Antibody Variants Against a Butyricicoccus Sporulation Protein

The target was a sporulation protein from Butyricicoccus, possibly a single domain of it: MGDPTVELDGNRSVVITGRCAITLYSETEMRVRCGGLTVRVSGDGLELRTLDEAELSIVGLIAEVGFLTGEG

The binder was an antibody Fv, a heavy-chain variable domain (H:) paired with a light-chain variable domain (L:), and the starting design was: VH: EVQLQESGPSLVKPSQTLSLTCSVTGDSSDDTFWNWIRKFPGNKLEYMGYINLGGITIYNPSLKSRISITRDTSKNQYYLQLNSVTTEDTATYYCARFDVDTGMDYWGQGTTLTVSS VL: DVLMTQTPLSLPVSLGDQASISCRSSQSLLSERGNNKLEWYLQKPGQSPKLLIYKASNRASGVPDRFSGSGSGTDFTLKISRVEAEDLGVYYCFQKRFLPRTFGAGTKLELK

Backbone model:
Amino acid sequence: MGDPTVELDGNRSVVITGRCAITLYSETEMRVRCGGLTVRVSGDGLELRTLDEAELSIVGLIAEVGFLTGEG
Amino acid sequence: EVQLQESGPSLVKPSQTLSLTCSVTGDSSDDTFWNWIRKFPGNKLEYMGYINLGGITIYNPSLKSRISITRDTSKNQYYLQLNSVTTEDTATYYCARFDVDTGMDYWGQGTTLTVSS
Amino acid sequence: DVLMTQTPLSLPVSLGDQASISCRSSQSLLSERGNNKLEWYLQKPGQSPKLLIYKASNRASGVPDRFSGSGSGTDFTLKISRVEAEDLGVYYCFQKRFLPRTFGAGTKLELK
Repeated sequence: MGDPTVELDGNRSVVITGRCAITLYSETEMRVRCGGLTVRVSGDGLELRTLDEAELSIVGLIAEVGFLTGEG
Repeated sequence: EVQLQESGPSLVKPSQTLSLTCSVTGDSSDDTFWNWIRKFPGNKLEYMGYINLGGITIYNPSLKSRISITRDTSKNQYYLQLNSVTTEDTATYYCARFDVDTGMDYWGQGTTLTVSS
Repeated sequence: DVLMTQTPLSLPVSLGDQASISCRSSQSLLSERGNNKLEWYLQKPGQSPKLLIYKASNRASGVPDRFSGSGSGTDFTLKISRVEAEDLGVYYCFQKRFLPRTFGAGTKLELK
């Protein structure tokens, strides 16, 4: 599986799967880099539910989920 | 072969800060996750937290106000700081490498820290 | 926190016996993608813990095939088909699905 998958449960939970690394971690914004694609989650009261970077779960009040494409 | 070695004091007084070093040898160590675990008297294990290669730390919430994990990648060293210790922090402390696909596949030998007046 | 309950806490055996250790979690460890986020570790006397099993049933590199893991969701079992002297020590289950990651209390495998 090359690209990550992103699954939302309403605006309260998102699950990101793939070989990923957390690159920003706060209660208002999280960024998870999965190869050349970074998933940006913004909101309020965000918590990382799991420590398994193959399947990350972020919970809280989610305002936006976006994708950042990296460049060198 | 990858080797991890913990070092630091063996005795700390209550209310002080404990500081431990994990030194990694035998590999360039491109893994993104370095963990601290402790074993209490009576053999109970507690996962304390990790730091990844980008410097992001994730801590056990029970320790969040007291724990700090840092690194010096040029020395291939990872540091644990635990503030305001009590006798309940007496334990053997381990650092471990985490492999995303499997788990904690390399562990240091452990270092025993006693908190006592 | 996810509670990890191991039974038994002490397991006396004779060499050559089959051994079975149970781990029950207070929440399902089966991820949305179908992976059980459950690992088994062995700490032999005088040594550091060593990874035996990941994803509930996969043996880590170098682990003999007399070790097998099974189970899914909340109930997991580690079996040793024929206990050898080097298998003695404390076995821990460990979950990494939920923060904080938590260990079971351990099962001491010891000679009768």

Residues were numbered sequentially along each chain. Binder residues carry the prefix H: or L:, and target residues carry none. Every structure and every binding outcome described here was computed, and none was measured.

The site lay mostly on the target's strands and mixed three kinds of surface. E7, D52, E53 and E55 were acidic, I22, L51 and the ring of Y25 were largely nonpolar, and R19 and R49 were basic. In the starting design, H:I56 and H:I58 of CDR-H2 covered the nonpolar part along with L:L99 of CDR-L3, while L:R33 and L:K37 of CDR-L1 faced the acids. Each variant was compared with the template, meaning the best design so far.

The first variant combined two CDR-L1 substitutions, L:R33L and L:K37W. L:R33 had formed a salt bridge with E7 and hydrogen bonds with T5 and T17, and L:K37 had formed salt bridges with D52 and E55. Carrying both, the binder was predicted to bind the target less readily, and the template was kept. The new side chains could not be placed reliably. Tryptophan cannot pair with acids as lysine does, which probably contributed, but the two effects were not separated.

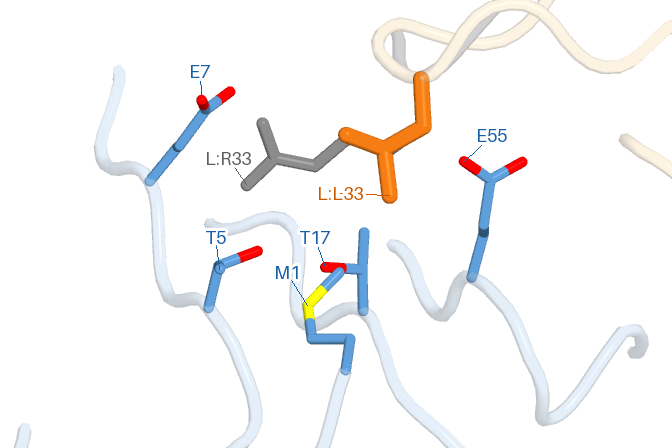
Close-up of L:R33L laid onto the earlier design's pose, with the old side chain gray, the new one orange and the target's M1, T5, E7, T17 and E55 blue. Only one of the repeated predictions is pictured each time, with dashes for its possible hydrogen bonds; the discussion ignores those that don't recur across predictions.

The next variant was L:S31D, also in CDR-L1, where the serine had made a hydrogen bond to E55. With the template as the baseline, L:S31D was predicted to lower affinity for the target, so it was not carried forward. No dependable contacts could be read for the aspartate. It is larger than serine and shares the negative charge of E55, and either property may have hurt.

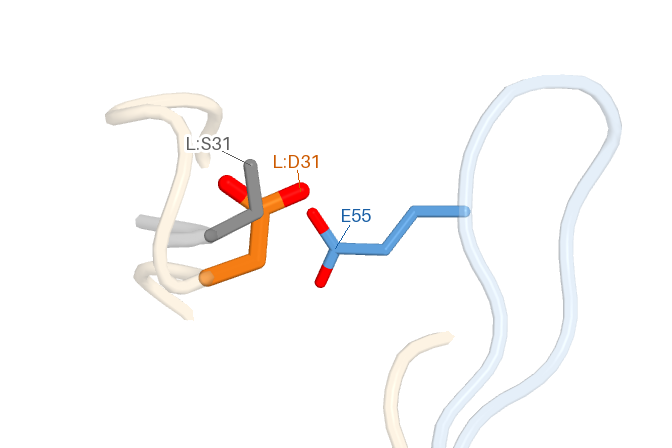
Close-up of L:S31D near the target's E55.

L:L99I exchanged one branched nonpolar side chain for another in CDR-L3, where the leucine had rested against L51. The model suggested that L:L99I left affinity for the target about where it was, and the template stayed unchanged. The isoleucine touched both L48 and L51, while L:F98 lost its contact with R49. The similar size and polarity of the two residues probably explain the small effect.

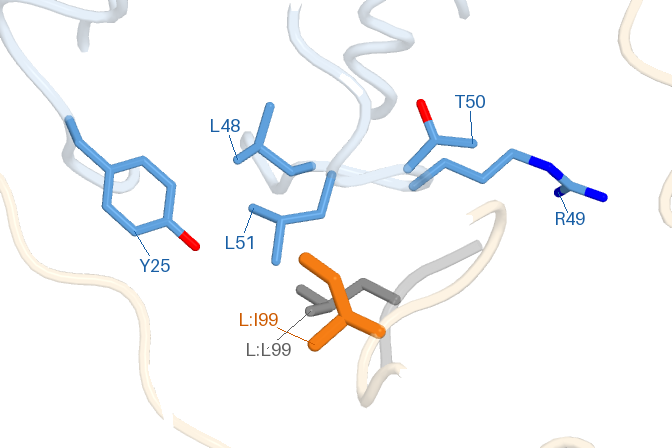
Close-up of L:L99I with the target's Y25, L48, R49, T50 and L51.

Two neighbors in CDR-H2 then changed together, H:I56M and H:T57P. H:I56 had been in contact with I22 and T23, and H:T57 had made only slight contact with Y25. The pair was predicted to be unfavorable for binding, and the template was retained. The model gave no trustworthy position for either new residue. Proline restricts the backbone and methionine is more flexible than isoleucine, so either could have disturbed the fit.

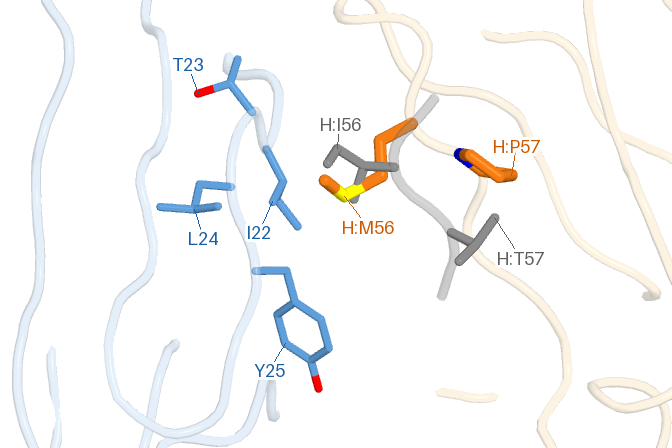
Close-up of H:I56M and H:T57P with the target's I22, T23, L24 and Y25.

In CDR-L3, L:K96E was paired with L:L99F. L:K96 had lain against D52, and L:L99 against L51. What happened to predicted binding with this pair was that it went down, so the template held. The new contacts were too uncertain to describe. Glutamate would place a negative charge near D52, a plausible cause, although the bulkier phenylalanine may have mattered as well.

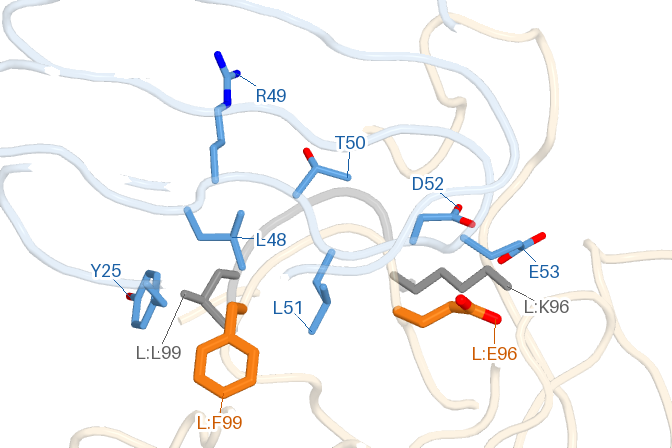
Close-up of L:L99F and L:K96E with the target's Y25, L48, R49, T50, L51, D52 and E53.

H:F98Y in CDR-H3 was next joined to L:R33L. H:F98 had only grazed E53, whereas L:R33 held its salt bridge with E7 and its hydrogen bonds with T5 and T17. Bearing both substitutions, the binder was predicted to bind the target less readily, and neither was kept. Neither side chain was modelled with confidence. Leucine cannot replace the arginine's polar contacts, which may account for the loss.

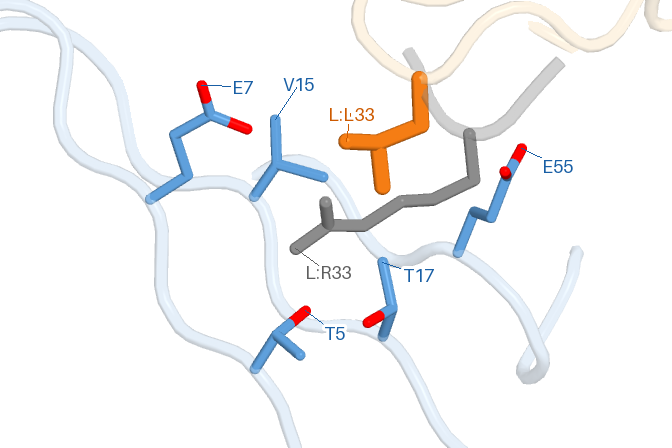
Close-up of L:R33L with the target's T5, E7, V15, T17 and E55.

Another pair spanned both chains, H:I56S and L:S31Y. The isoleucine had touched I22 and T23, and the serine had hydrogen-bonded to E55. Against the template, the pair was predicted to lower affinity for the target, and the template carried on. The resulting contacts were unclear. Serine offers little nonpolar surface to I22, and tyrosine is much larger than the serine it replaced, so both changes are suspects.

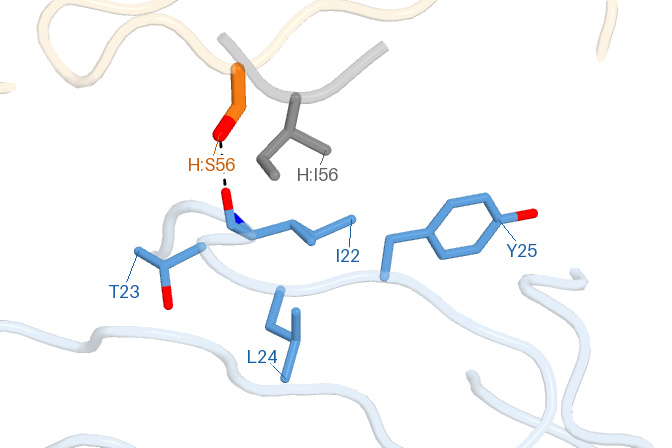
Close-up of H:I56S with the target's I22, T23, L24 and Y25.

L:R97H was tried alone in CDR-L3, where the arginine had sat against T50. The model suggested that it left affinity for the target lower than before, and the arginine remained in the template. The histidine's position was not settled enough to interpret. Histidine is shorter and usually less positively charged than arginine, which may matter beside so many acids.

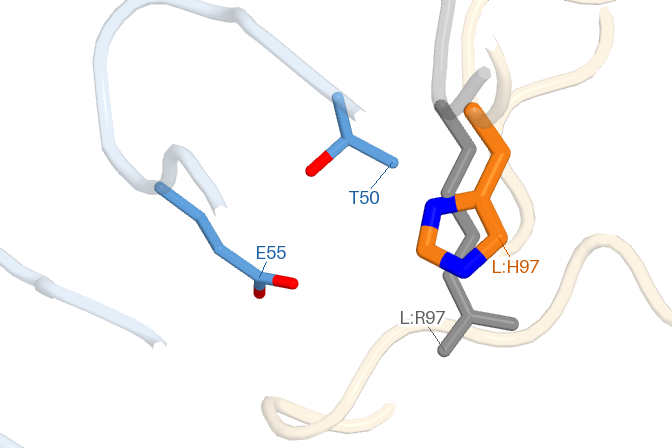
Close-up of L:R97H with the target's T50 and E55.

Lysine was then placed at two positions, H:F33K in CDR-H1 and L:R33K in CDR-L1. H:F33 had been in contact with E53, and L:R33 had made its polar contacts with E7, T5 and T17. The pair was predicted to be unfavorable for binding and was set aside. No reliable view of the lysines emerged. Both are positively charged near acidic residues, so simple charge pairing does not explain the result.

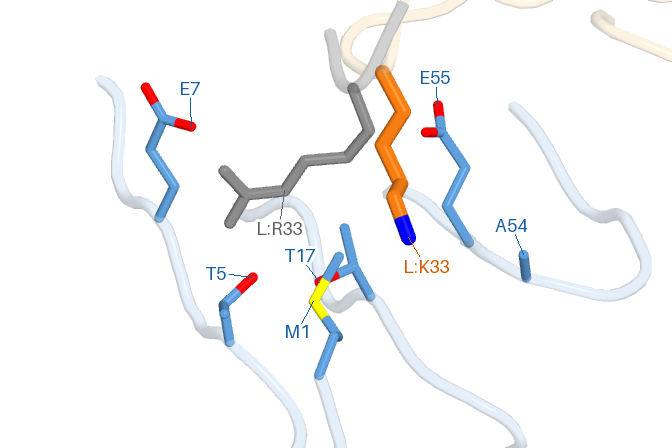
Close-up of L:R33K with the target's M1, T5, E7, T17, A54 and E55.

H:F98Y was next tested by itself. The phenylalanine had brushed E53 and little else. Predicted binding with H:F98Y stayed put, and the template was not replaced. The tyrosine made light contact with D52 and E53, and L:F98 lost its contact with R49. Since this substitution alone was neutral, the loss seen when it accompanied L:R33L probably came mainly from the leucine.

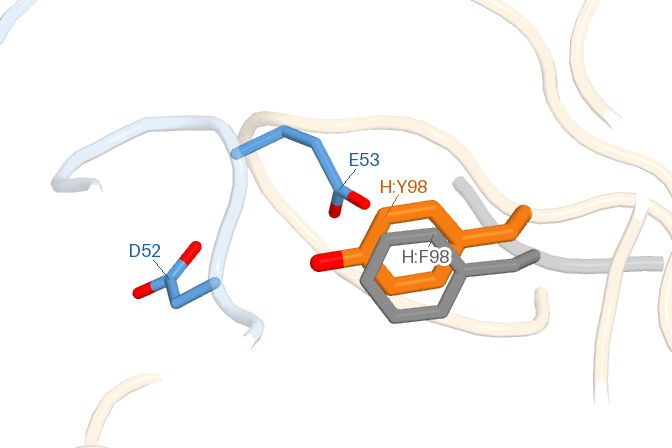
Close-up of H:F98Y with the target's D52 and E53.

L:R33E and L:R97H were combined in the following variant. The first replaced the arginine that bridged to E7, and the second the arginine resting on T50. With both in place, the binder was predicted to bind the target more readily, and this variant became the new template. L:E33 lay against A54 but near the like-charged D52 and E53. L:H97 touched T50 and E55 and hydrogen-bonded to D52, and L:K37 gained a salt bridge with E53. L:R97H alone had been predicted to weaken binding, so its effect depended on its partner. L:R33E was never tested alone, and the contacts do not fully explain the gain.

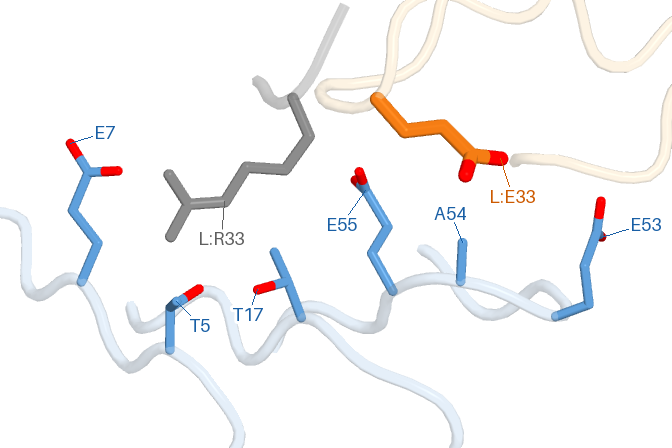
Close-up of L:R33E with the target's T5, E7, T17, E53, A54 and E55.

From this template, L:L99H and L:R101K were introduced together in CDR-L3. L:L99 now sat against L48 and L51, and the side chain of L:R101 hydrogen-bonded to the backbone of L51. Relative to the template, the pair was predicted to lower affinity for the target by a large margin, and it was dropped. Its contacts could not be modelled dependably. Polar histidine is a poor match for two leucines, a likely contributor, though the lysine's share is unknown.

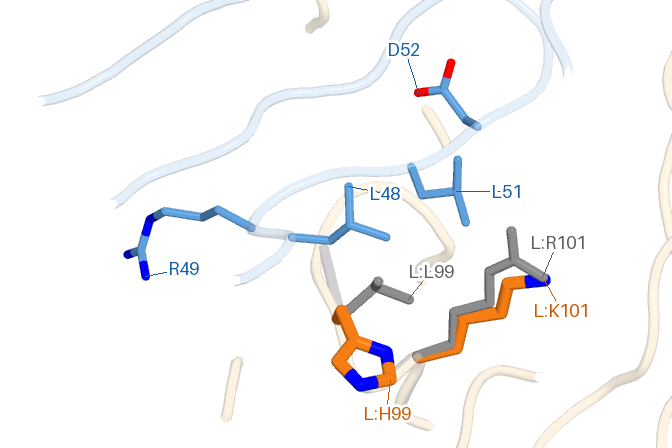
Close-up of L:L99H and L:R101K laid onto the earlier design's pose, with the target's L48, R49, L51 and D52.

H:I58L in CDR-H2 was then paired with L:L99R. The isoleucine had been in contact with Y25, and L:L99 still covered L48 and L51. The model suggested that the pair left affinity for the target far lower than before, and the template stood. Neither new residue had a well-defined place. The charged arginine probably suited the leucines badly, whereas H:I58L was a mild change in character whose own effect was not isolated.

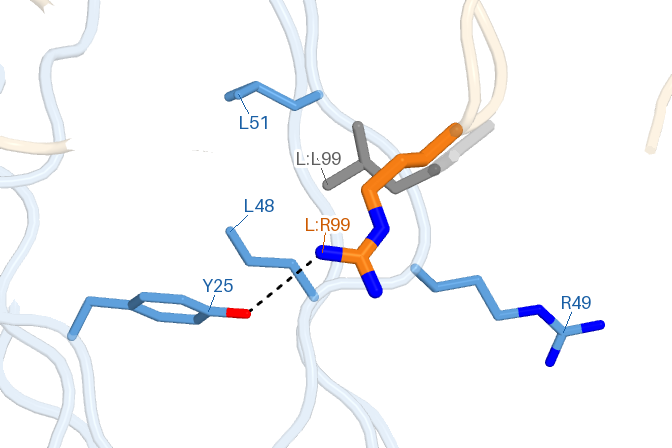
Close-up of L:L99R with the target's Y25, L48, R49 and L51.

The next pair was H:Y50M in CDR-H2 and L:F98Y in CDR-L3. H:Y50 had lain against L51, and L:F98 against R49 and T50. Together they were predicted to be strongly favorable for binding, and the variant became the template. H:M50 made only slight contact with L51, while L:Y98 kept the contacts of the phenylalanine. Elsewhere, H:D30 gained a salt bridge with R33, and H:F33 reached L51. That new charge pair may have helped, but the credit cannot be divided between the two substitutions.

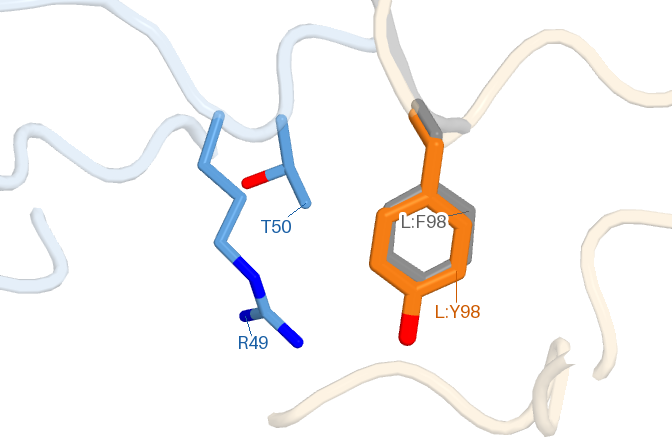
Close-up of L:F98Y with the target's R49 and T50.

H:T57I and L:E33L followed. H:T57 had only skimmed Y25, whereas L:E33 had touched A54 and made a hydrogen bond to E55 through its backbone. Predicted binding with this pair went down sharply, and the template was unchanged. H:I57 still made slight contact with Y25. L:L33 sat against T17 and A54 without the bond to E55, and L:H97 lost its hydrogen bond to D52. These lost polar contacts are the likelier reason, though the pair was not separated.

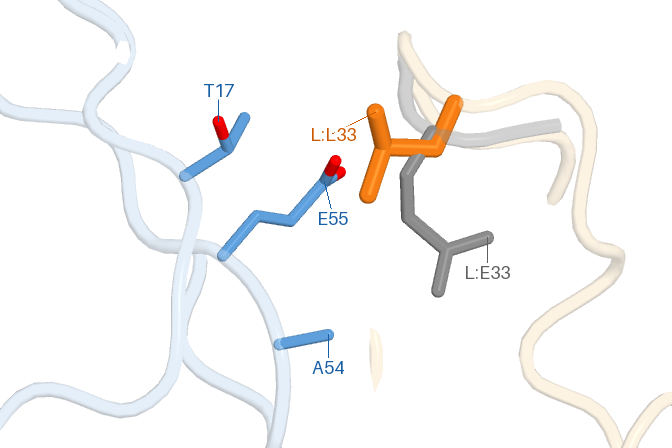
Close-up of L:E33L with the target's T17, A54 and E55.

L:S31Q returned to the CDR-L1 serine, which by now only lightly touched E55. With the glutamine in place, the binder was predicted to bind the target far less readily, and the serine was kept. The glutamine made slight contact with D52, A54 and E55, but H:D30 lost its salt bridge with R33 and L:K37 lost its salt bridge with D52. Glutamine is uncharged, so repulsion by the new side chain cannot be the cause. Its greater size may be.

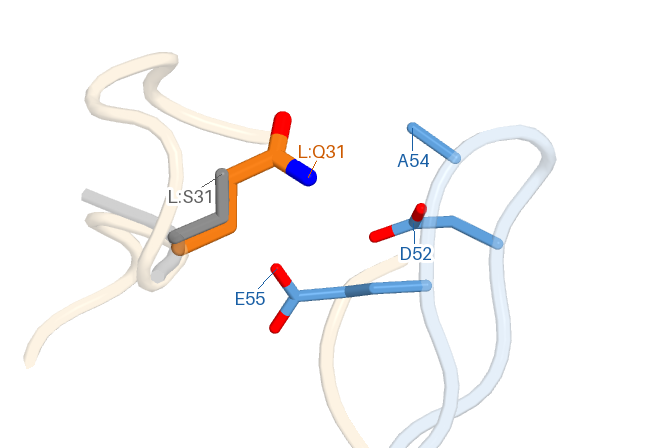
Close-up of L:S31Q with the target's D52, A54 and E55.

H:D31L altered CDR-H1, where the aspartate had formed a salt bridge with R19 and also touched A21. Measured against the template only in computation, H:D31L was predicted to raise affinity for the target, and it was carried forward. The leucine contacted R19, C20 and A21, and H:D101 moved into contact with E53. Leucine offers more nonpolar surface to A21 than aspartate does, which probably outweighed the lost salt bridge.

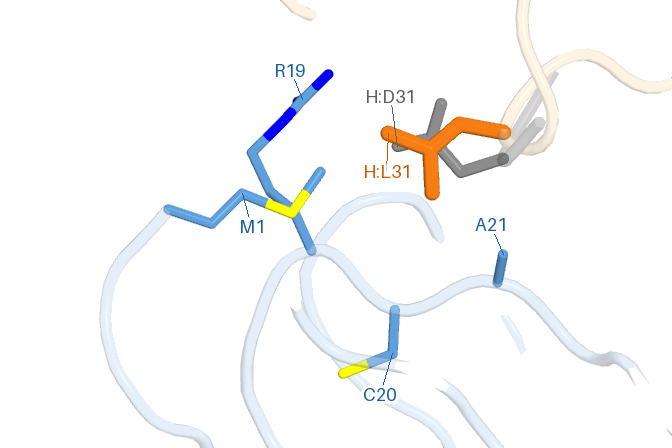
Close-up of H:D31L with the target's M1, R19, C20 and A21.

L:K96R kept the positive charge at a CDR-L3 position where lysine had made slight contact with L51 and D52. The model suggested that L:K96R left affinity for the target lower than before, so the lysine stayed. The arginine formed a salt bridge with E53, and L:R101 regained its hydrogen bond to the backbone of L51, while H:D101 lost its contact with E53. The contacts do not explain why the balance was unfavorable.

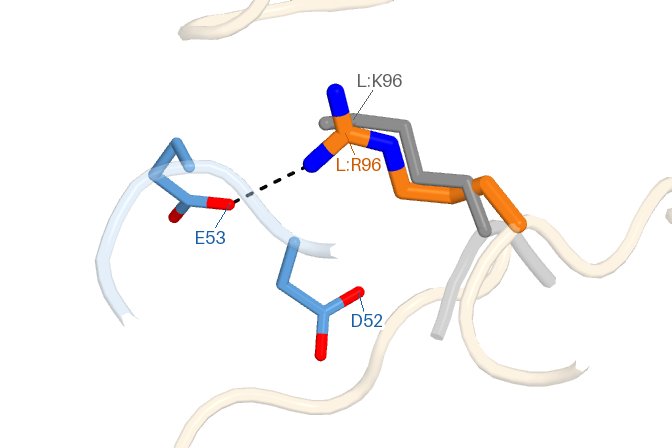
Close-up of L:K96R with the target's D52 and E53.

The best design was therefore the H:D31L variant, which also carried H:Y50M, L:R33E, L:R97H and L:F98Y. It was predicted to bind far better than the starting design, and its sequence was: VH: EVQLQESGPSLVKPSQTLSLTCSVTGDSSDLTFWNWIRKFPGNKLEYMGMINLGGITIYNPSLKSRISITRDTSKNQYYLQLNSVTTEDTATYYCARFDVDTGMDYWGQGTTLTVSS VL: DVLMTQTPLSLPVSLGDQASISCRSSQSLLSEEGNNKLEWYLQKPGQSPKLLIYKASNRASGVPDRFSGSGSGTDFTLKISRVEAEDLGVYYCFQKHYLPRTFGAGTKLELK

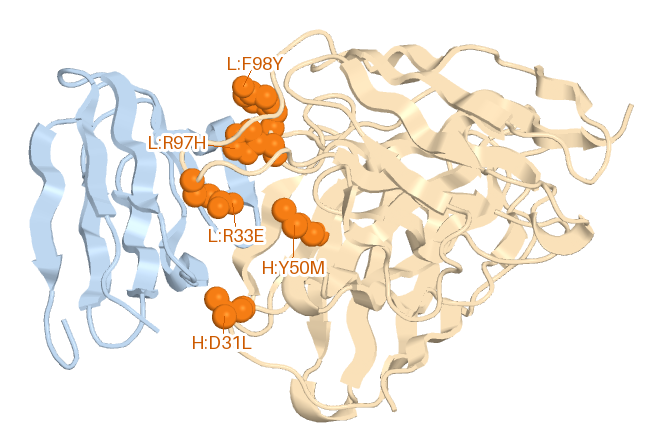
The whole final complex, with the target pale blue, the binder pale orange and the side chains that differ from the start shown as orange spheres.

Taken together, the predictions favored a binder that met each part of this site with a different chemistry. The nonpolar part, I22, Y25, L48 and L51, favored branched nonpolar side chains at H:I56, H:I58 and L:L99. At L:99, leucine and isoleucine were predicted to be equivalent, while every variant with phenylalanine, histidine or arginine there fell, always alongside a second substitution. The evidence for H:I56 and H:I58 also came only from pairs. At H:31, beside A21, leucine was favored over aspartate, with H:D101 still holding a salt bridge to R19.

The acidic part, D52, E53 and E55, favored keeping L:K37, which bridged to D52 and E53 in the final model, and L:K96, where even arginine was predicted to be worse. Positive charge was not a general remedy, however. L:R33E belonged to a favorable pair, and lysine at L:33 to an unfavorable one. Leucine at L:33 appeared only in variants predicted to be worse, so a polar residue seems the safer choice there. L:S31 was best left small, since aspartate and glutamine each lowered predicted binding on their own.

Context mattered too. Histidine at L:97 was favored only together with L:R33E, and H:Y50M and L:F98Y were only ever judged as a pair. The predictions therefore favored preserving the nonpolar core, keeping bulk away from L:31, and retesting a rejected substitution when its surroundings change.